# Side-chain substitutions in a minibinder for V-type ATP synthase subunit F

The target was V-type ATP synthase subunit F from Eubacteriales.

Target sequence: MRFMLISDSHDALTGMRLAGVEGVLAETAEQAEAEIKKCIEDETVGIILITESLASACRQTLDELKLGRSRPLVVTVPGSKDDKCSDDVMHYVHEAIGIKI

Starting binder sequence: GKAKKLEKVARKYVRRVIKEISSKAELLLLAAIYLGLKDLLKRYRDSDDDDDEEIEEKMMTYAEAAAEVFAQLGDPEIGKEFFEEFKEILQ

This is the structural model for those sequences.
């Protein structure tokens, strides 16, 4: 299965591509919804990753997707427009997983 | 219950894979998959009997995704071991 990142952040898209995750840039809720629909139609996409700001803007669409389908699954990732968010991501990972690096 | 056992299995394999990770993007991917699984496990623990089958299908999809992440970030054997152990407990 494939993962698809939908994000308004160039840094998130670049970083995830280096980790082997494809992504598309979406700067508005309308663009993000169009990309979500493409992912729904693509049976190879099992997981949609979406940054927090776009997830909030597309909440109704994402909620409808979760109710009506077993896949693709949607995972919200921390925002990444701000460099300071990357330090928050590391703290968040630590708090969530309970592992210090 | 099953939800606690499944979360413990997921944490076990996260701990094995995290030693192999060298970048923030890889940590974010690992965290995203783990947190998505935790959310489904919470819903599974809280669900009524009528909802269990749908949530179990979603958990199997997440287990497949997590196995691929563990294989990419660690090695293929880690992904395979996780998936078999997760599936065995869920059944």

All structures and binding effects described here were computed, not measured.

## 1. Position 62

Changing Y to L at position 62, in the binder's third helix, left predicted affinity essentially unaltered. Tyrosine had rested against target L73 and V75, whereas leucine reached only L73, suggesting that the V75 contact was dispensable. The starting design remained the parent sequence.

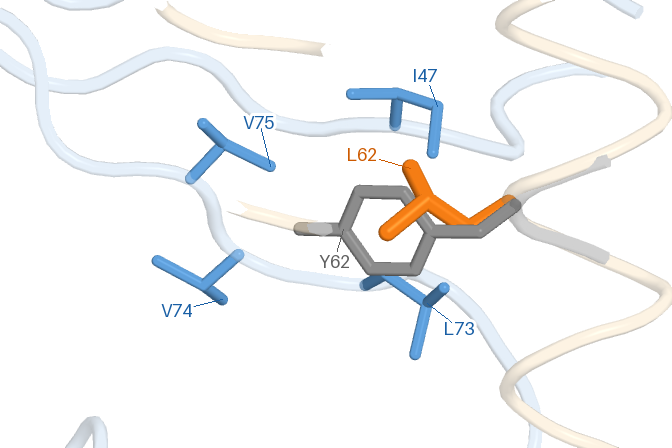
Y to L at position 62 near target L73 and V75, with the old side chain gray, the new one orange and target residues blue. Throughout, dashed lines are the polar contacts of just the one model drawn; the text counts only contacts that most of the models share.

## 2. Positions 32, 35 and 72

With A to I at position 32, L to K at position 35 and Q to R at position 72 installed, the mutant was predicted to be a superior binder. In the second helix, I32 reached target V77, P78 and Y92, probably filling hydrophobic space that alanine had barely entered. K35 kept leucine's contacts with target Y92 and A96, while R72 gained a hydrogen bond to the target's G20 backbone. All three substitutions were carried forward, their individual shares unresolved.

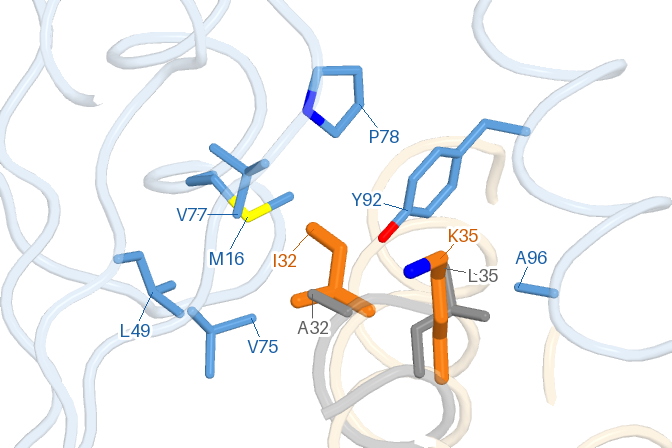
A to I at position 32 and L to K at position 35, near target V77, P78, Y92 and A96.

## 3. Positions 11 and 14

Together, R to F at position 11 and V to E at position 14 basically moved predicted binding nowhere. In this first helix, neither residue at position 11 touched the target consistently. E14 leaned on target I97, which valine had only grazed, but small contacts elsewhere disappeared. Neither substitution was kept.

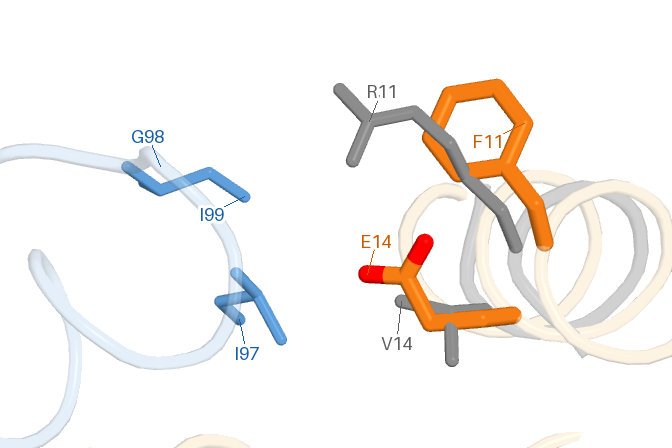
V to E at position 14 and R to F at position 11, with target I97, G98 and I99.

## 4. Positions 24, 26 and 68

The mutant combining K to A at position 24, E to Y at position 26 and E to Y at position 68 was predicted to be affinity-reducing. Alanine gave up K24's hydrogen bond to the target's S86 backbone and its packing with V89 and M90. Y26 met target A19, and Y68 traded a hydrogen bond to the target's M1 backbone for contact with F3. The new rings may not have repaid these losses, and the mutant was discarded.

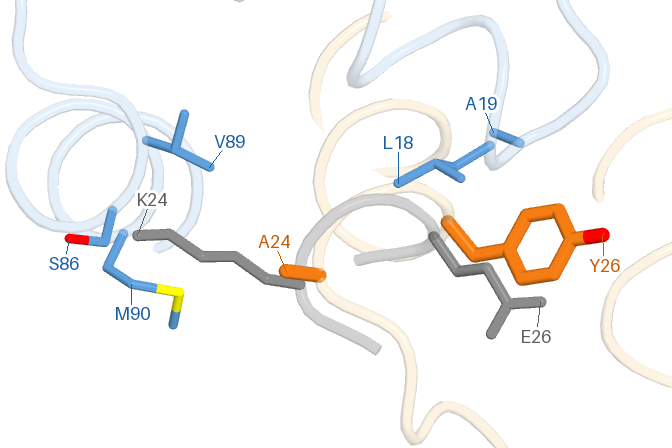
K to A at position 24 and E to Y at position 26, near target A19, S86, V89 and M90.

## 5. Position 31

For A to R at position 31, affinity was estimated to be lower than that of the parent sequence. Alanine had nestled against target Y92, V93 and I97. Arginine exchanged I97 for V89, and the binder's neighboring L28 and I32 both lost target Y92. A long, charged side chain probably crowded this largely nonpolar surface, and alanine stayed.

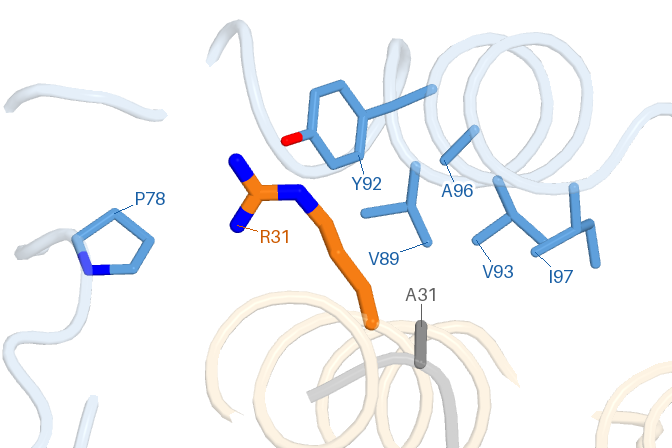
A to R at position 31, with target V89, Y92, V93 and I97.

## 6. Positions 26 and 65

Introducing E to I at position 26 and A to Q at position 65 sharply decreased predicted affinity. E26 had only brushed target A19, while A65 had sat against target M1, F3 and I47. Polar glutamine might have suited that greasy patch poorly, but the mutant could not be placed reliably on the target, so no contacts were available to explain the result. Both substitutions were dropped.

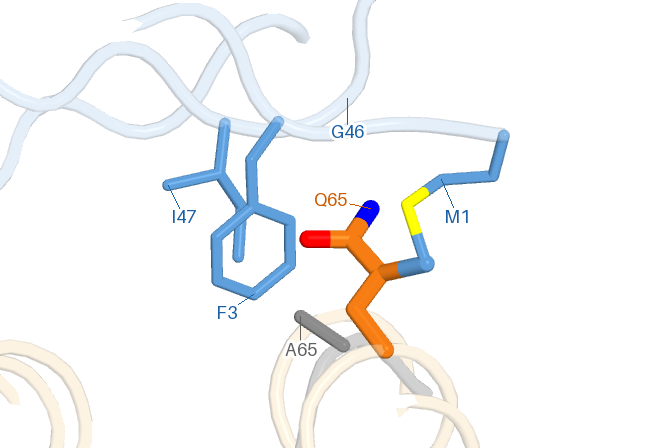
A to Q at position 65, with target M1, F3 and I47.

## 7. Position 65

With A to E at position 65 alone, the model indicated an inferior binder. Glutamate retained target M1 and I47 but lost F3, and binder T61 lost its hydrogen bond to the target's S70 backbone. Placing a carboxylate among nonpolar groups likely cost favorable interactions with water. The parent sequence stood.

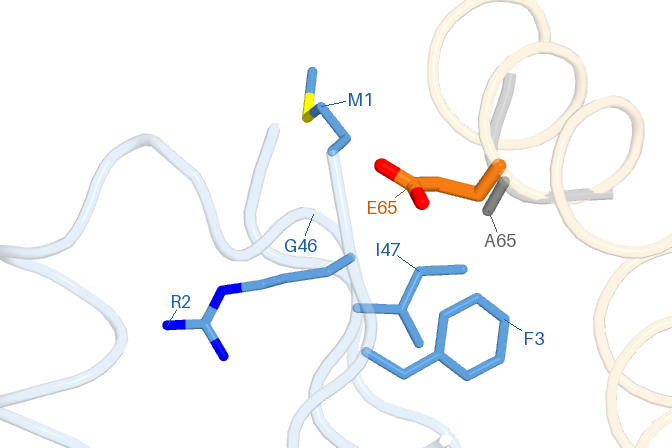
A to E at position 65, near target M1, F3 and I47.

## 8. Position 72

Substituting R to L at position 72 pushed predicted binding downward. Leucine touched target G20 but could not hydrogen-bond to its backbone as arginine had, and binder T61's bond to target S70 also vanished. This exposed loop seemed to favor a hydrogen-bond donor, and arginine was retained.

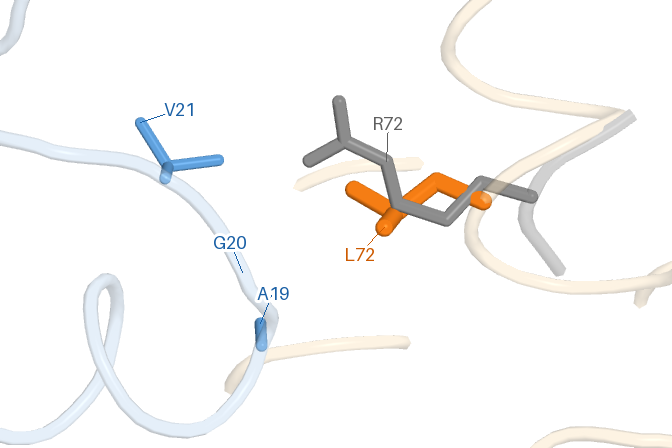
R to L at position 72, beside target A19, G20 and V21.

## 9. Positions 54 and 65

The mutant with E to L at position 54 and A to V at position 65 was classified by the prediction as affinity-enhancing. Glutamate had skimmed target residues K66 to R69, whereas leucine settled against S70. Valine kept alanine's partners, target M1, F3 and I47, plausibly filling the patch more snugly without adding polarity. Either substitution could have driven the gain, and both entered the parent sequence.

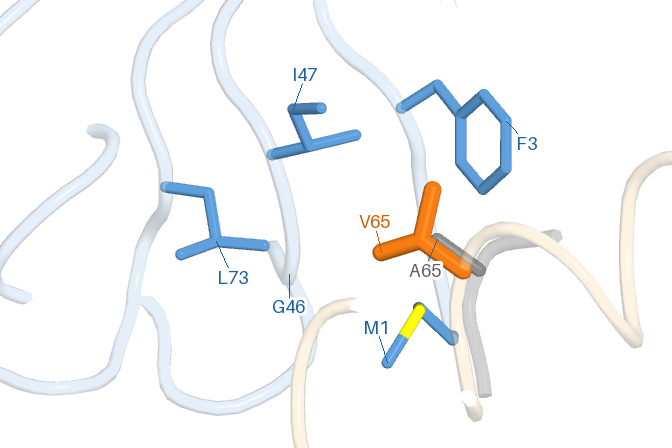
A to V at position 65, with target M1, F3 and I47.

## 10. Positions 25 and 26

With A to E at position 25 and E to D at position 26, estimated affinity was close to that of the parent sequence. Position 25 shifted from target L18 and A19 to G15 and L18, while the shorter D26 largely withdrew from A19. This edge of the interface apparently tolerated acidic side chains, but neither substitution was adopted.

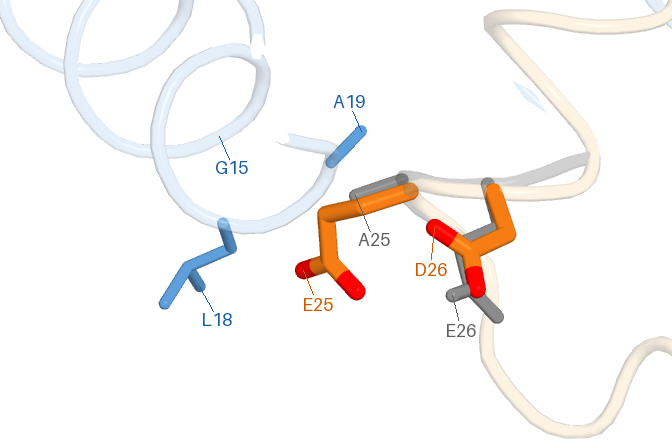
A to E at position 25 and E to D at position 26, near target G15, L18 and A19.

## 11. Position 61

Within the binder, T to I at position 61 decreased predicted affinity. Threonine had hydrogen-bonded to the target's S70 backbone and lain against R71 and L73. Isoleucine lost the bond but added packing with target M1, G46 and S70. Its extra bulk may have shifted the binder, since I18, A25 and I32 each lost a target contact. Threonine stayed.

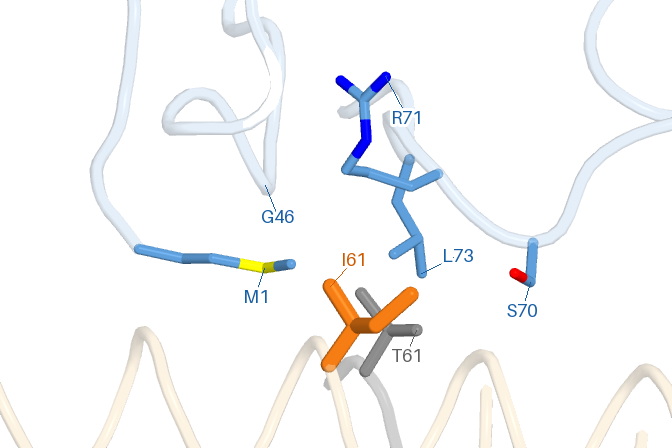
T to I at position 61, among target M1, G46, S70, R71 and L73.

## 12. Positions 30 and 62

With L to Y at position 30 and Y to Q at position 62 installed, the mutant was predicted to be a far inferior binder. Y30 touched target I97 as leucine had, while Q62 kept target L73 and lost V75. Leucine at position 62 had lost V75 harmlessly, so glutamine's polarity or the larger ring at position 30 seemed likelier causes. Neither was carried forward.

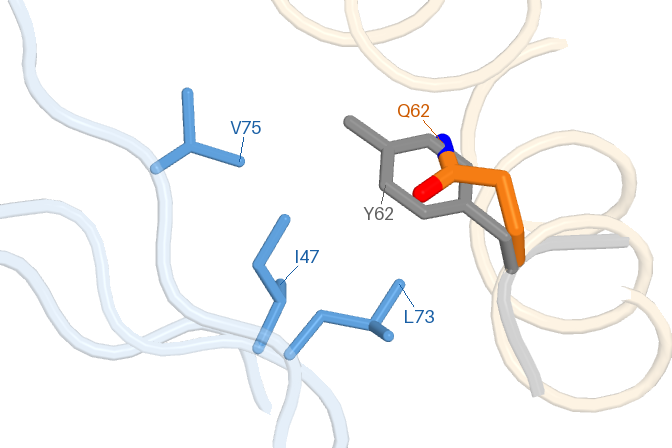
Y to Q at position 62, near target I47, L73 and V75.

## 13. Positions 31 and 69

Pairing A to G at position 31 with V to A at position 69 moved predicted binding upward. Glycine made only glancing contact with target V89, Y92 and V93, loosening alanine's packing, while A69 still met target F3. Binder R11 and V14 gained target A96, although E7 approached the similarly charged target E95. Smaller side chains may have let the helices reseat, but the contacts did not clearly explain the gain. Both substitutions were kept.

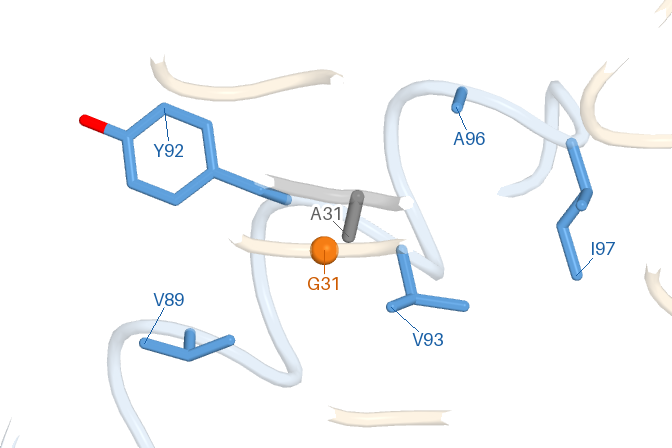
A to G at position 31, facing target V89, Y92 and V93.

## 14. Position 34

The Y to M mutant at position 34 was predicted to be affinity-neutral. Tyrosine had covered target Y92, E95 and A96, whereas methionine lay on A96 and I97. A flexible hydrophobic chain apparently served this helical surface as well as a ring. The parent sequence was unchanged.

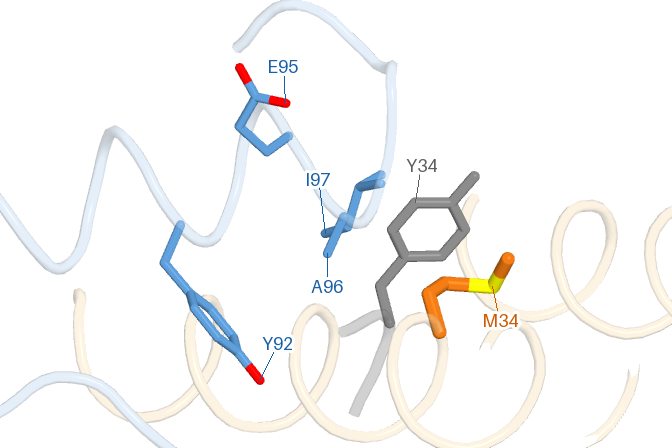
Y to M at position 34, with target Y92, E95, A96 and I97.

## 15. Position 28

Affinity after Y to L's reverse, L to Y at position 28, was estimated to be higher than that of the parent sequence. Leucine had contacted only target V89, while tyrosine spanned both V89 and M16. The broad ring probably bridged these two target helices more effectively, and this mutant became the parent sequence.

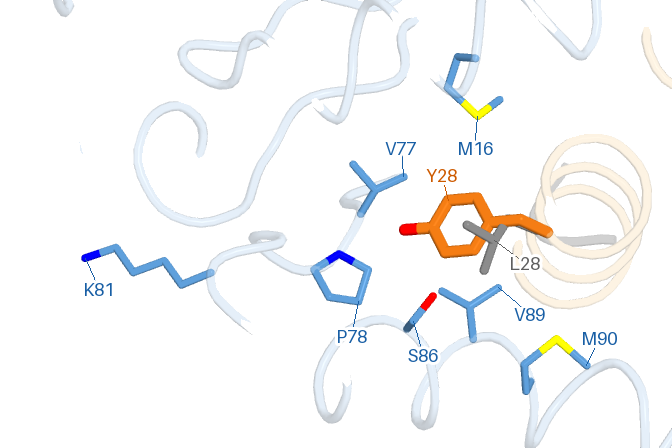
L to Y at position 28, with target M16 and V89.

## 16. Position 61

Changing T to V at position 61 did not appreciably alter predicted affinity. Valine lost the hydrogen bond to target S70, kept G46, R71 and L73, and added packing with M1 and S70. Because valine matches threonine's size, the earlier isoleucine penalty probably reflected bulk more than the missing bond. Threonine was retained.

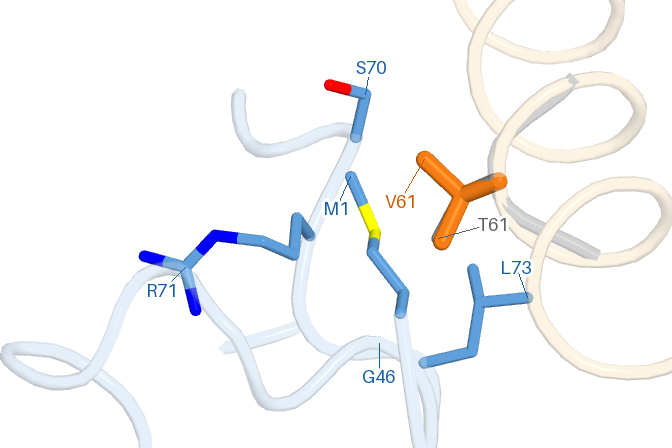
T to V at position 61, among target M1, G46, S70, R71 and L73.

## The resulting design

Mutant 15 was the best overall, with a confidently modelled interface and far stronger predicted binding than the starting design. It carried Y28, G31, I32, K35, L54, V65, A69 and R72.

Final binder sequence: GKAKKLEKVARKYVRRVIKEISSKAELYLLGIIYKGLKDLLKRYRDSDDDDDELIEEKMMTYAEVAAEAFARLGDPEIGKEFFEEFKEILQ

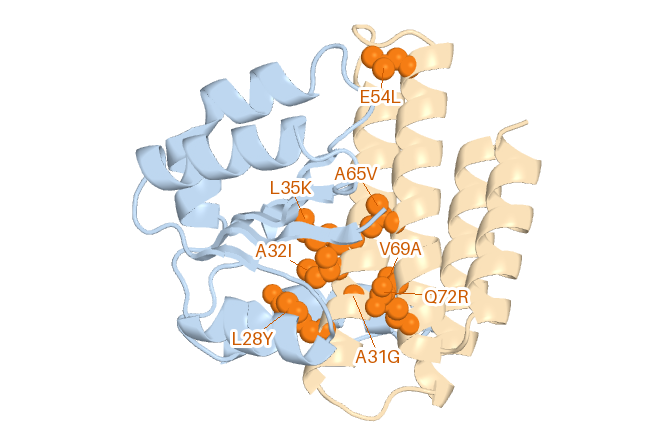
The final complex, with the target pale blue, the binder pale orange and side chains differing from the start as orange spheres.

## What the predictions favored

The binder's second and third helices carried most of the interface. On the second, the predictions favored an aromatic ring at position 28, between target M16 and V89, and aliphatic residues at positions 29 and 32, against target F3 and V21 and target L49 and V77 respectively. Position 31 suited a very small residue. In the final model, binder K35 hydrogen-bonded to the target's T76 backbone and K38 formed a salt bridge with target E95.

On the third helix, they favored a compact nonpolar residue at position 65, facing target M1, F3 and I47, and a threonine-sized one at position 61. Position 62 accepted tyrosine or leucine, and arginine outperformed leucine at position 72. L54 and A69 helped only as members of pairs, as far as these mutants showed.

The predictions argued against a long, charged side chain at position 31, an acid at position 65 and extra bulk at position 61. Glutamine at positions 62 or 65 was also suspect, though never tested alone.